Designing an antibody Fv against EsiB

The target is the secretory immunoglobulin A-binding protein EsiB from Acidithiobacillus thiooxidans, or possibly one domain of it.

Target sequence: MNKLVKWAHAGDPAAENALGVHYFYGRGIPKNQQKADIWFRKSAESGNANGAFHLAFAYNFGEGVPTNTHKAVYWWQQSAKDRKK

Starting Fv, numbered sequentially along each chain: VH: EVQLQESGPSLVKPSQTLSLTCSVTGDSVTSQMYSWIRKFPGNKLEYMGYILFYDSTLYHPSLKSRISITRDTSKNQYYLQLNSVTTEDTATYYCASGFLDVWGAGTTVTVSS VL: DIVLTQSPATLSVTPGDSVSLSCRASQSIESKLHWYQQKSHESPRLLIKYASIRESGIPSRFSGSGSGTDFTLSINSVETEDFGMYFCQQNKKPLFTFGGGTKLEIK

Co-folded model of the target and the binder:
């Protein structure tokens, strides 16, 4: 947990996504969907496909942010870039 | 690119447990959402459920008492277990990932004496 | 549960015809409606996401429209490869649901 937080604050995209997941489920820290989405956004903007998926999920279902179809579509497309031929 | 492949028995007897495996390549089984869907005779699709981070699951209410979706990160696989099957569980079973944009080829399971 | 009702159940056409397939939701799902094609002996293929956005690699003769409760998949000039089942699916709520399907068959 401590090393994860250190790497996330240093801007590592995989660590940013993982910290978002910890906030989303309240694992090792209190659950906070707004903070989860902040970290997912940082990860997604750094090109991490899993962060982009989580951000698309959040915008689609309104998890910690108001629902926003345009942003859900955008981040879904970013998360899916290399999934198909 | 992500590929999904279902495997398991093609024939199961009533009252037994149906167990299926989805093998995932090109992505981690922990990275996104992984789902099971089935198609009945007569071409009707049913979303059965998903597994997400930290083994968080959602199940179709009619299946909730007998379904389990789990995963094994070391094998990069996730699983469907459906207890106490009847002939009404005869279907083609699909695994899928993400927002259902990638699907496996499907595996047909017949429940019959 | 969000129920999706597709009509017609079967649509018989000649190649070259243009067709529209309907999907109606039991409550507003905004634009969170997706269209799939399933040909015989194949898995479903995503055609249209979020009512109107064509998936990469899908021919331009496929288009989608609608929002709220009423949605349409249009196929301009049906080709022989288009025959099969078409399903709508919603992701407005986590128990995702599919419509009952429309069979597109040769006349």
């Amino acid at each position: 947990m401590n090393k994860l937080v250190k790497w996330a604050h240093a801007g590592d995209p995989a660590a940013e996504n993982a910290l978002g997941v910890h906030y989303f489920y309240g694992r090792g820290i209190p659950k906070n969907q707004q903070k989860a989405d902040i970290w997912f956004r940082k990860s997604a903007e750094s090109g991490n496909a899993n962060g982009a998926f989580h951000l698309a999920f959040a915008y689609n279902f309104g998890e910690g942010v108001p629902t926003n179809t345009h942003k859900a579509v955008y981040w879904w497309q970013q998360s899916a870039k290399d999934r198909k031929k | 690119e992500v590929q999904l492949q279902e495997s398991g028995p093609s024939l199961v007897k009533p009252s037994q447990t149906l167990s299926l495996t989805c093998s995932v390549t090109g992505d981690s089984v922990t990275s996104q959402m992984y789902s099971w869907i089935r198609k009945f005779p007569g071409n009707k699709l049913e979303y059965m459920g998903y597994i997400l981070f930290y083994d968080s699951t959602l199940y179709h209410p009619s299946l909730k008492s007998r379904i389990s979706i789990t995963r094994d990160t070391s094998k990069n696989q996730y699983y469907l277990q459906l207890n106490s099957v009847t002939t009404e569980d005869t279907a083609t079973y699909y695994c899928a990932s993400g927002f259902l944009d990638v699907w496996g080829a499907g595996t047909t399971v017949t429940v019959s004496s | 549960d969000i129920v999706l009702t597709q009509s017609p159940a079967t649509l018989s056409v000649t190649p070259g015809d243009s067709v529209s397939l309907s999907c109606r939701a039991s409550q507003s799902i905004e634009s969170k409606l997706h269209w799939y094609q399933q040909k015989s002996h194949e898995s479903p293929r995503l055609l249209i996401k979020y009512a109107s956005i064509r998936e990469s690699g899908i021919p331009s003769r496929f288009s989608g429209s609608g929002s709220g409760t009423d949605f349409t998949l249009s196929i301009n000039s049906v080709e022989t490869e288009d025959f099969g089942m078409y399903f709508c699916q919603q992701n407005k709520k986590p128990l995702f649901t599919f419509g009952g399907g429309t069979k597109l068959e040769i006349k």

All structures and binding outcomes here are computed predictions, not assay results.

Mutant 1 combines heavy-chain Q32L + F99A with light-chain N91F. In the starting design, our first reference, Gln32 contacts target Phe53 and Arg83, Phe99 nestles among target Phe53, Ala56, Phe57 and Trp76, and Asn91 makes a backbone hydrogen bond to target Asn60. The predicted interface is far less stable, and the mutant is dropped. No reliable binding geometry emerges. Removing the Phe99 ring plausibly empties a hydrophobic site, although the other substitutions may share the blame.

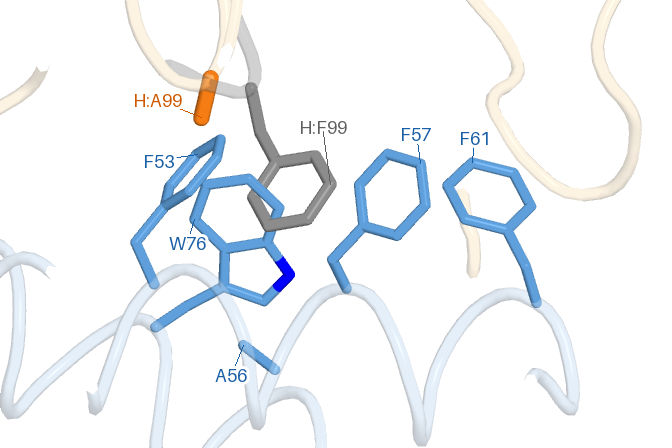
Heavy-chain F99A beside target Phe53, Ala56, Phe57, Phe61 and Trp76, with the old side chain gray, the new one orange and target residues blue. Each close-up shows one of several predicted models, with close polar atoms joined by dashes; the discussion ignores those that don't recur across predictions.

Mutant 2 is light-chain Y50F, in CDR-L2. Tyr50 hydrogen-bonds to target Asn60 and lies against target Thr69, Val73 and Trp76. This binder is predicted to stick better than the reference and replaces it. Phenylalanine keeps the packing but gives up the hydrogen bond, and light-chain Lys32 loses its bond to target Thr67. The hydroxyl seems dispensable here, though the contacts do not explain the gain.

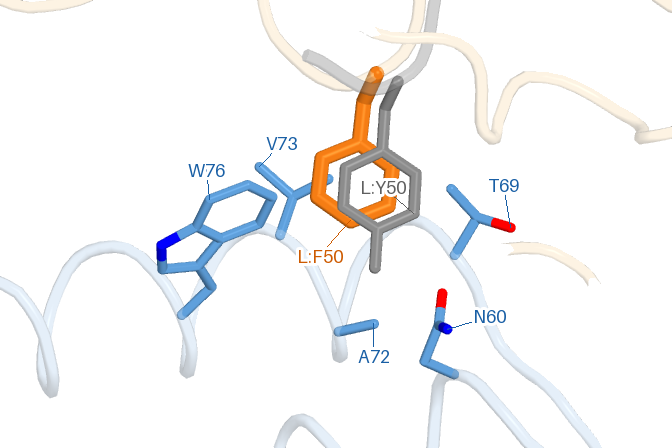
Light-chain Y50F with target Asn60, Thr69, Ala72, Val73 and Trp76.

Mutant 3 is heavy-chain L52Y, in CDR-H2, where leucine touches target Phe57. Predicted binding trails that of the reference, which stays. Tyrosine adds contact with target Phe53 and hydrogen-bonds to target His54, while heavy-chain Gln32 loses a bond to the target's Ser79 backbone. Accommodating the hydroxyl may cost more than the new contacts return.

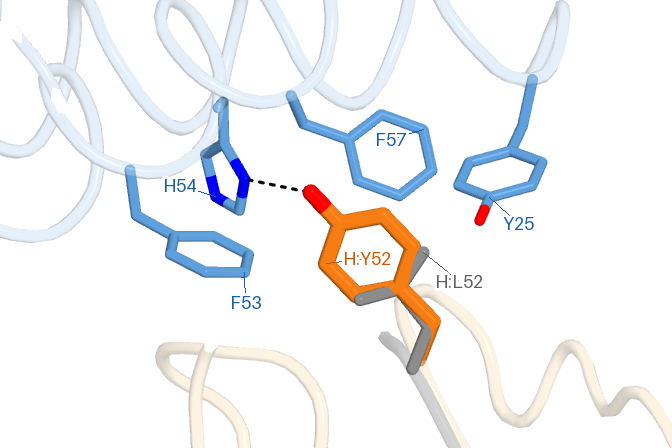
Heavy-chain L52Y with target Tyr25, Phe53, His54 and Phe57.

Mutant 4 pairs heavy-chain M33F with light-chain N91S. Met33 rests on target Phe53, and Asn91 bonds through its backbone to target Asn60. The modelled interface is less stable, so neither substitution is kept. Phe33 also reaches target Phe57 and Ser91 retains the backbone bond, but heavy-chain Gln32 again lets go of target Ser79. A rigid ring may fit less comfortably than flexible methionine, though the serine could also be responsible.

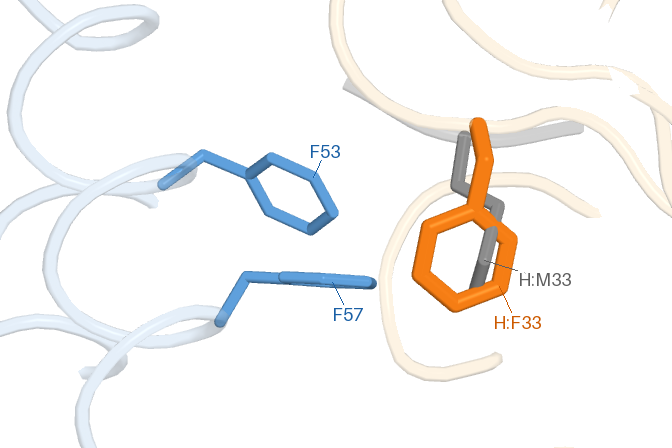
Heavy-chain M33F with target Phe53 and Phe57.

Mutant 5 combines heavy-chain S56D with light-chain F50Y + P94K. Ser56 touches target Tyr25, Phe50 covers target Thr69, Val73 and Trp76, and Pro94 meets target Phe61. The binder is expected to stick better and becomes the reference. Asp56 hydrogen-bonds to Tyr25, and the restored Tyr50 bonds to target Asn60. Lys94 lies along target Phe57 and Phe61 and forms a salt bridge with target Glu63, a natural fit for a greasy chain with a charged tip. These gains plausibly outweigh the loss of heavy-chain Asp101's salt bridge to target Arg83. Since phenylalanine was favored at position 50 earlier, the tyrosine may be just a passenger.

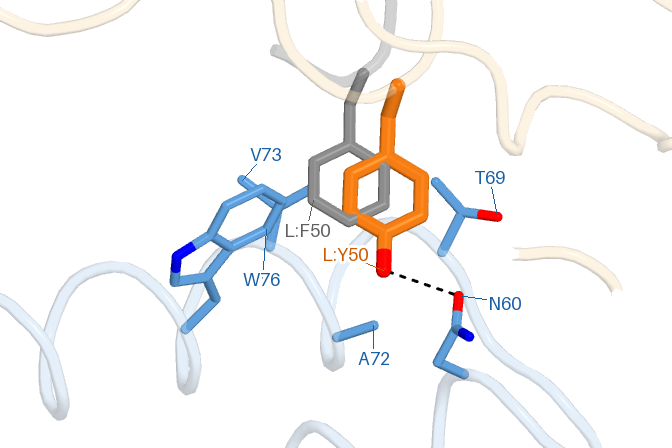
Light-chain F50Y with target Asn60, Thr69, Ala72, Val73 and Trp76.

Mutant 6 is light-chain N91T, in CDR-L3, at the backbone hydrogen bond to target Asn60. Predicted binding resembles that of the reference, which is retained. Threonine preserves the bond, as a main-chain interaction allows. Heavy-chain Asp101 regains its salt bridge to target Arg83 but loses packing against target Trp76, with no evident net benefit.

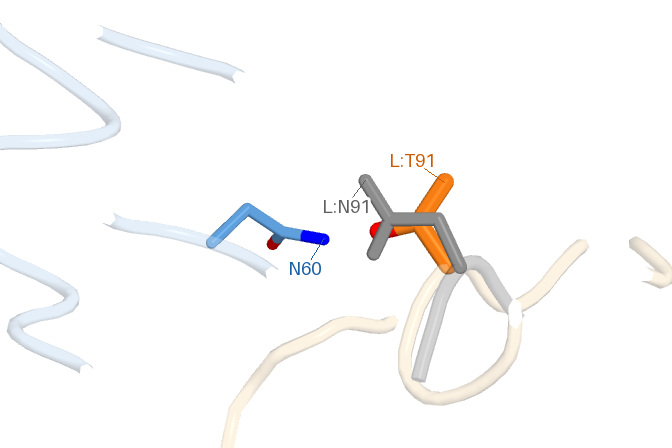
Light-chain N91T with target Asn60.

Mutant 7 is light-chain E30D, in CDR-L1, where glutamate only grazes target Thr67. The modelled interface is about as stable as before, and the reference stands. The shorter aspartate makes no lasting contact with the target. This position probably lies too far out for the shortening to matter.

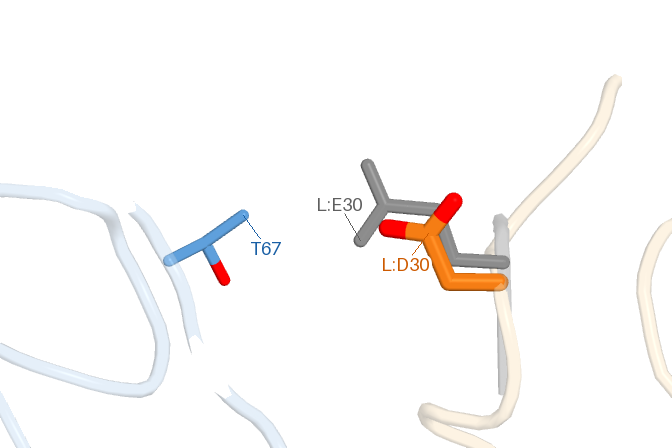
Light-chain E30D with target Thr67.

Mutant 8 is heavy-chain Y54H + S97R. Tyr54 lies against target Val21, Tyr25 and Arg27 and hydrogen-bonds to target His22, while Ser97 bonds to target Arg83. The binder is predicted to stick worse and is set aside. His54 keeps only Tyr25 and Arg27. Arg97 finds a salt bridge with target Asp82, but heavy-chain Val2 and Asp27 both release Arg83. The smaller ring may cover too little surface, and the new positive charge may repel Arg83.

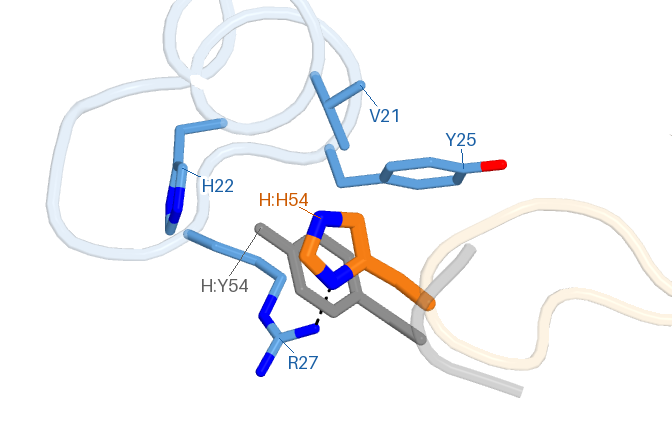
Heavy-chain Y54H with target Val21, His22, Tyr25 and Arg27.

Mutant 9 pairs heavy-chain D56S with light-chain K94R. Asp56 hydrogen-bonds to target Tyr25, and Lys94 spans target Phe57, Phe61 and Glu63. Computed binding falls behind that of the reference, so both residues stay as they were. Arginine reproduces the lysine's contacts, whereas serine loses the bond to Tyr25. That suggests Asp56 is useful, although the heavy chain's hold on target Arg83, Lys84 and Lys85 also loosens.

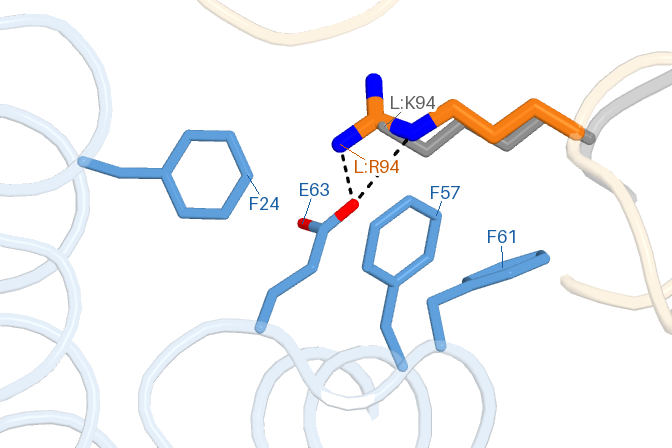
Light-chain K94R with target Phe24, Phe57, Phe61 and Glu63.

Mutant 10 is heavy-chain S97N + G98S, in CDR-H3. Ser97 hydrogen-bonds to target Arg83, and Gly98 has only slight contact with target Phe53 and Arg83. The predicted interface is less stable, and the pair is rejected. Ser98 now presses against Phe53, but Asn97 merely brushes Arg83, and heavy-chain Leu52 leaves target Phe57. As in mutant 8, replacing Ser97 costs a bond to Arg83, perhaps because only a small side chain can make it.

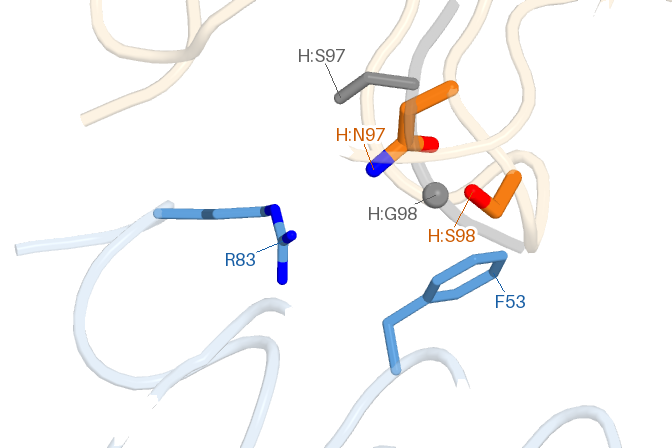
Heavy-chain S97N + G98S with target Phe53 and Arg83.

Mutant 11 is heavy-chain S31R + L52F + G98R. Ser31 skims target Asn50, Leu52 touches target Phe57, and Gly98 sits near target Phe53 and Arg83. The binder is expected to stick about as well as the reference, which is kept. Arg31 leans on Asn50, Phe52 extends to target Phe53 and His54, and Arg98 hydrogen-bonds to target Ser79. However, heavy-chain Val2 loses its hold on Arg83, so gains and losses may cancel. A ring at position 52 appears tolerable, at least in this company.

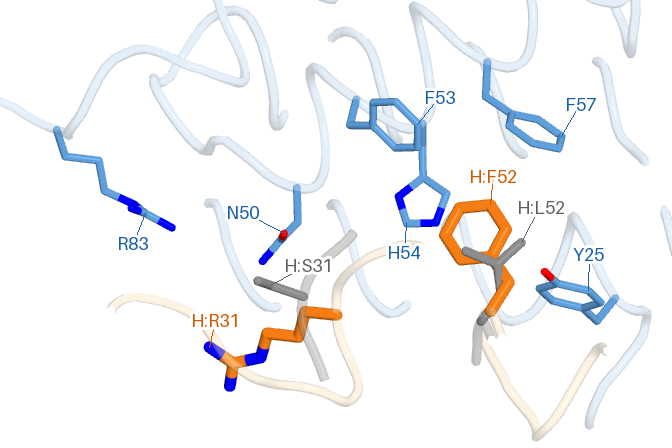
Heavy-chain S31R + L52F with target Tyr25, Asn50, Phe53, His54, Phe57 and Arg83.

Mutant 12 is heavy-chain Y54F + D101E. Tyr54 covers target Val21, Tyr25 and Arg27 and bonds to target His22. Asp101 hydrogen-bonds to target Trp76 and forms a salt bridge with target Lys84. Predicted binding surpasses that of the reference, and this mutant takes its place. Phe54 keeps the packing and now rests against His22 without a hydrogen bond. The longer Glu101 still touches Trp76 and Lys84, adds target Ala80, and moves its salt bridge to target Arg83. Better reach and a fully nonpolar ring are both plausible causes, and this pairing cannot separate them.

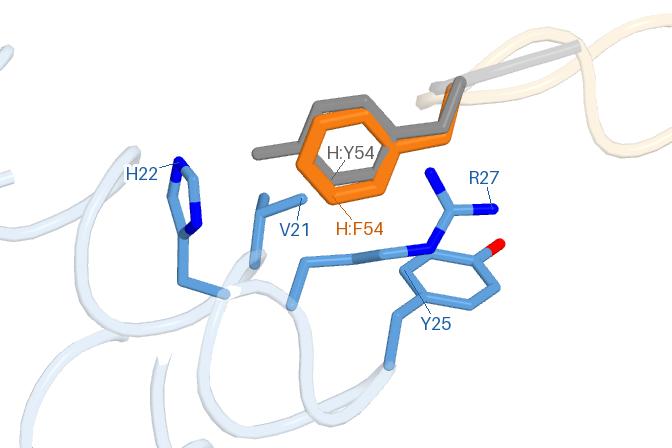
Heavy-chain Y54F with target Val21, His22, Tyr25 and Arg27.

Mutant 13 combines heavy-chain S31N + D56E with light-chain N91E. Ser31 hydrogen-bonds to target Asn50, Asp56 to target Tyr25, and the Asn91 backbone to target Asn60. The modelled interface is far less stable, and the mutant is discarded. Asn31 gains a backbone bond to target His54, Glu56 trades its hydrogen bond for a salt bridge with target Arg27, and Glu91 bonds further to Asn60. Meanwhile, heavy-chain Glu1, Val2 and Ser97 lose bonds to target Asp82 and Arg83. Those losses may dominate, and burying a charge at position 91 could add to the cost.

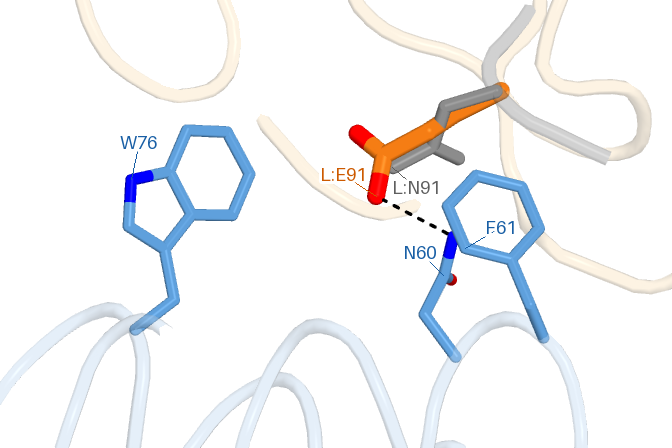
Light-chain N91E with target Asn60, Phe61 and Trp76.

Mutant 14 combines heavy-chain Q32L + D56M with light-chain H34F. Gln32 touches target Phe53 and Arg83 and bonds to the target's Ser79 backbone, Asp56 bonds to target Tyr25, and His34 meets target Trp76. The binder is predicted to stick worse, leaving the reference in place. The new side chains keep the packing, but neither hydrogen bond survives, and heavy-chain Ser97 loses its bond to Arg83. Extra hydrophobicity apparently fails to repay the lost polar interactions.

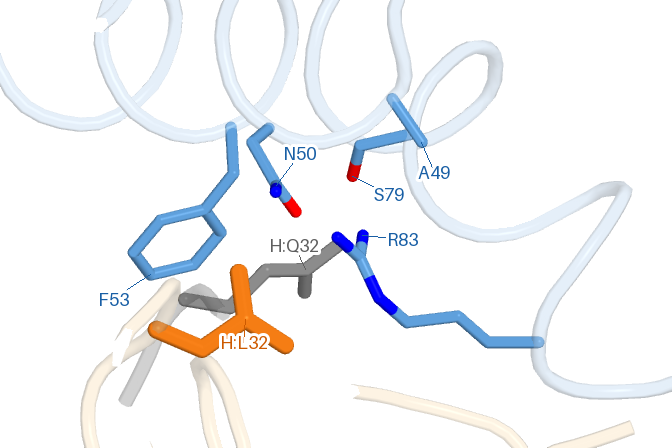
Heavy-chain Q32L with target Ala49, Asn50, Phe53, Ser79 and Arg83.

Mutant 15 pairs heavy-chain D27N with light-chain H34Y. Asp27 forms a salt bridge with target Arg83, and His34 lies against target Trp76. Computed binding trails far behind that of the reference, which stands. Tyr34 still touches Trp76, but neutral Asn27 turns to target Asn50, and heavy-chain Glu1, Val2 and Ser97 lose their bonds to target Asp82 and Arg83. The charge on Asp27 probably helps anchor this loop, although crowding by the tyrosine cannot be excluded.

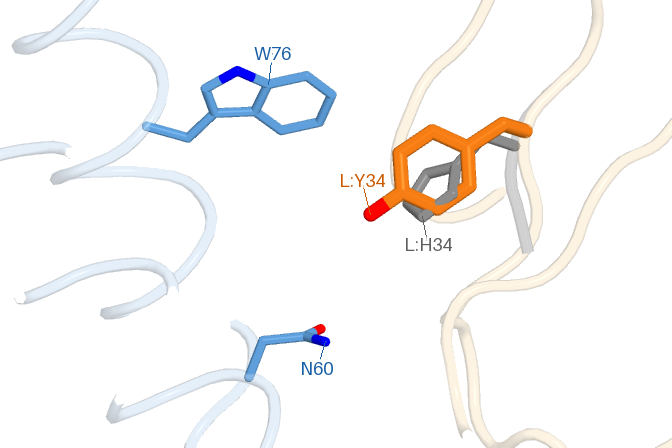
Light-chain H34Y with target Asn60 and Trp76.

Mutant 16 is light-chain K93R, in CDR-L3, where lysine makes only glancing contact with target Phe61. The predicted interface is about as stable as before, so lysine stays. Arginine is equally marginal, as one would expect when like replaces like at the rim of an interface.

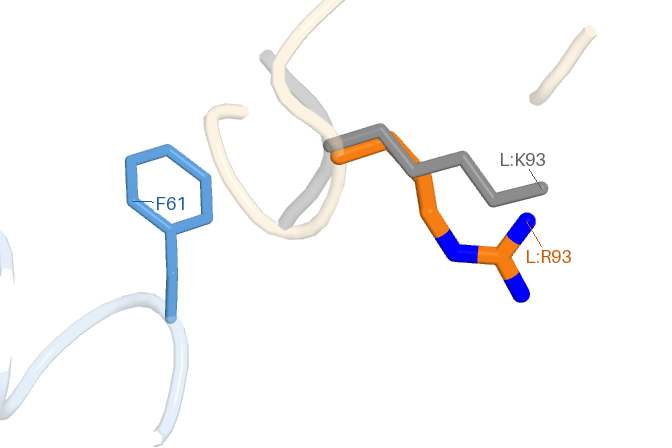
Light-chain K93R with target Phe61.

Mutant 17 combines heavy-chain M33Y + F99W with light-chain K49S. Met33 touches target Phe53, Phe99 sits among target Phe53, Ala56, Phe57 and Trp76, and framework Lys49 runs along target Val73, Trp76 and Gln77. The binder is expected to stick worse and is not adopted. Tyr33 adds Phe57, and Trp99 adds target Asn60 and Phe61, but Ser49 keeps only Trp76. Heavy-chain Glu101 and light-chain His34 both lose Trp76. The larger rings may overfill the center while the serine leaves a gap.

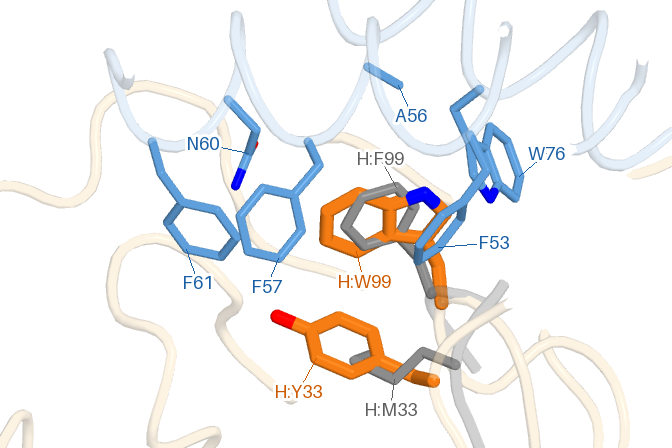
Heavy-chain M33Y + F99W with target Phe53, Ala56, Phe57, Asn60, Phe61 and Trp76.

The best design overall is mutant 12, which carries heavy-chain Y54F + S56D + D101E and light-chain P94K, with light-chain Tyr50 back as it began. It is predicted to bind far better than the starting Fv, and its modelled interface is confidently placed.

Final sequence: VH: EVQLQESGPSLVKPSQTLSLTCSVTGDSVTSQMYSWIRKFPGNKLEYMGYILFFDDTLYHPSLKSRISITRDTSKNQYYLQLNSVTTEDTATYYCASGFLEVWGAGTTVTVSS VL: DIVLTQSPATLSVTPGDSVSLSCRASQSIESKLHWYQQKSHESPRLLIKYASIRESGIPSRFSGSGSGTDFTLSINSVETEDFGMYFCQQNKKKLFTFGGGTKLEIK

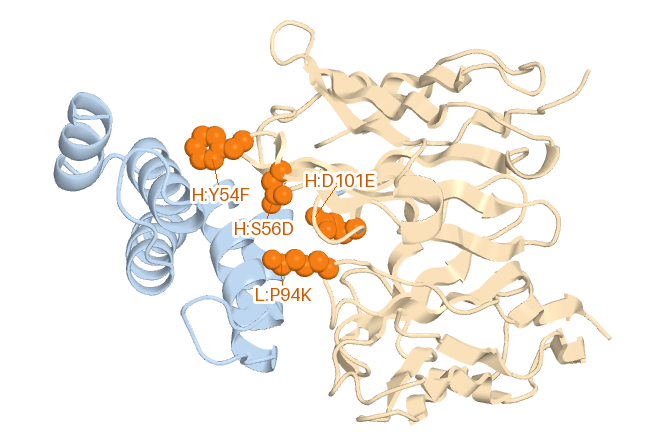
The final complex, with the target pale blue, the binder pale orange and side chains that differ from the start as orange spheres.

The predictions favor a hydrophobic center of moderate size. Heavy-chain Phe99, flanked by Met33 and Leu52, covers the patch formed by target Phe53, Ala56, Phe57 and Trp76. A ring at light-chain position 50, with or without a hydroxyl, joins light-chain Lys49 over target Val73 and Trp76. Heavy-chain Phe53 and Phe54 suit the surface around target Val21 and Tyr25.

Around this center, the predictions favor matched polar partners. Target Arg83 is served by acidic heavy-chain Asp27 and Glu101, small Ser97 and the Val2 backbone. Heavy-chain Gln32 bonds to target Ser79, heavy-chain Asp56 to target Tyr25, and light-chain Lys94 reaches across target Phe57 and Phe61 to Glu63. Light-chain position 91 accepts asparagine or threonine, while conservative changes at light-chain positions 30 and 93 matter little.

Since most substitutions came in groups, the cautions are tentative. The predictions argue against shrinking or enlarging heavy-chain Phe99, placing rings at heavy-chain position 33 or tyrosine at 52, putting bulk or charge at light-chain position 91, and replacing hydrogen-bonding residues with greasy ones at heavy-chain positions 32 and 56. Above all, they favor keeping the network around target Arg83 over adding contacts elsewhere at its expense.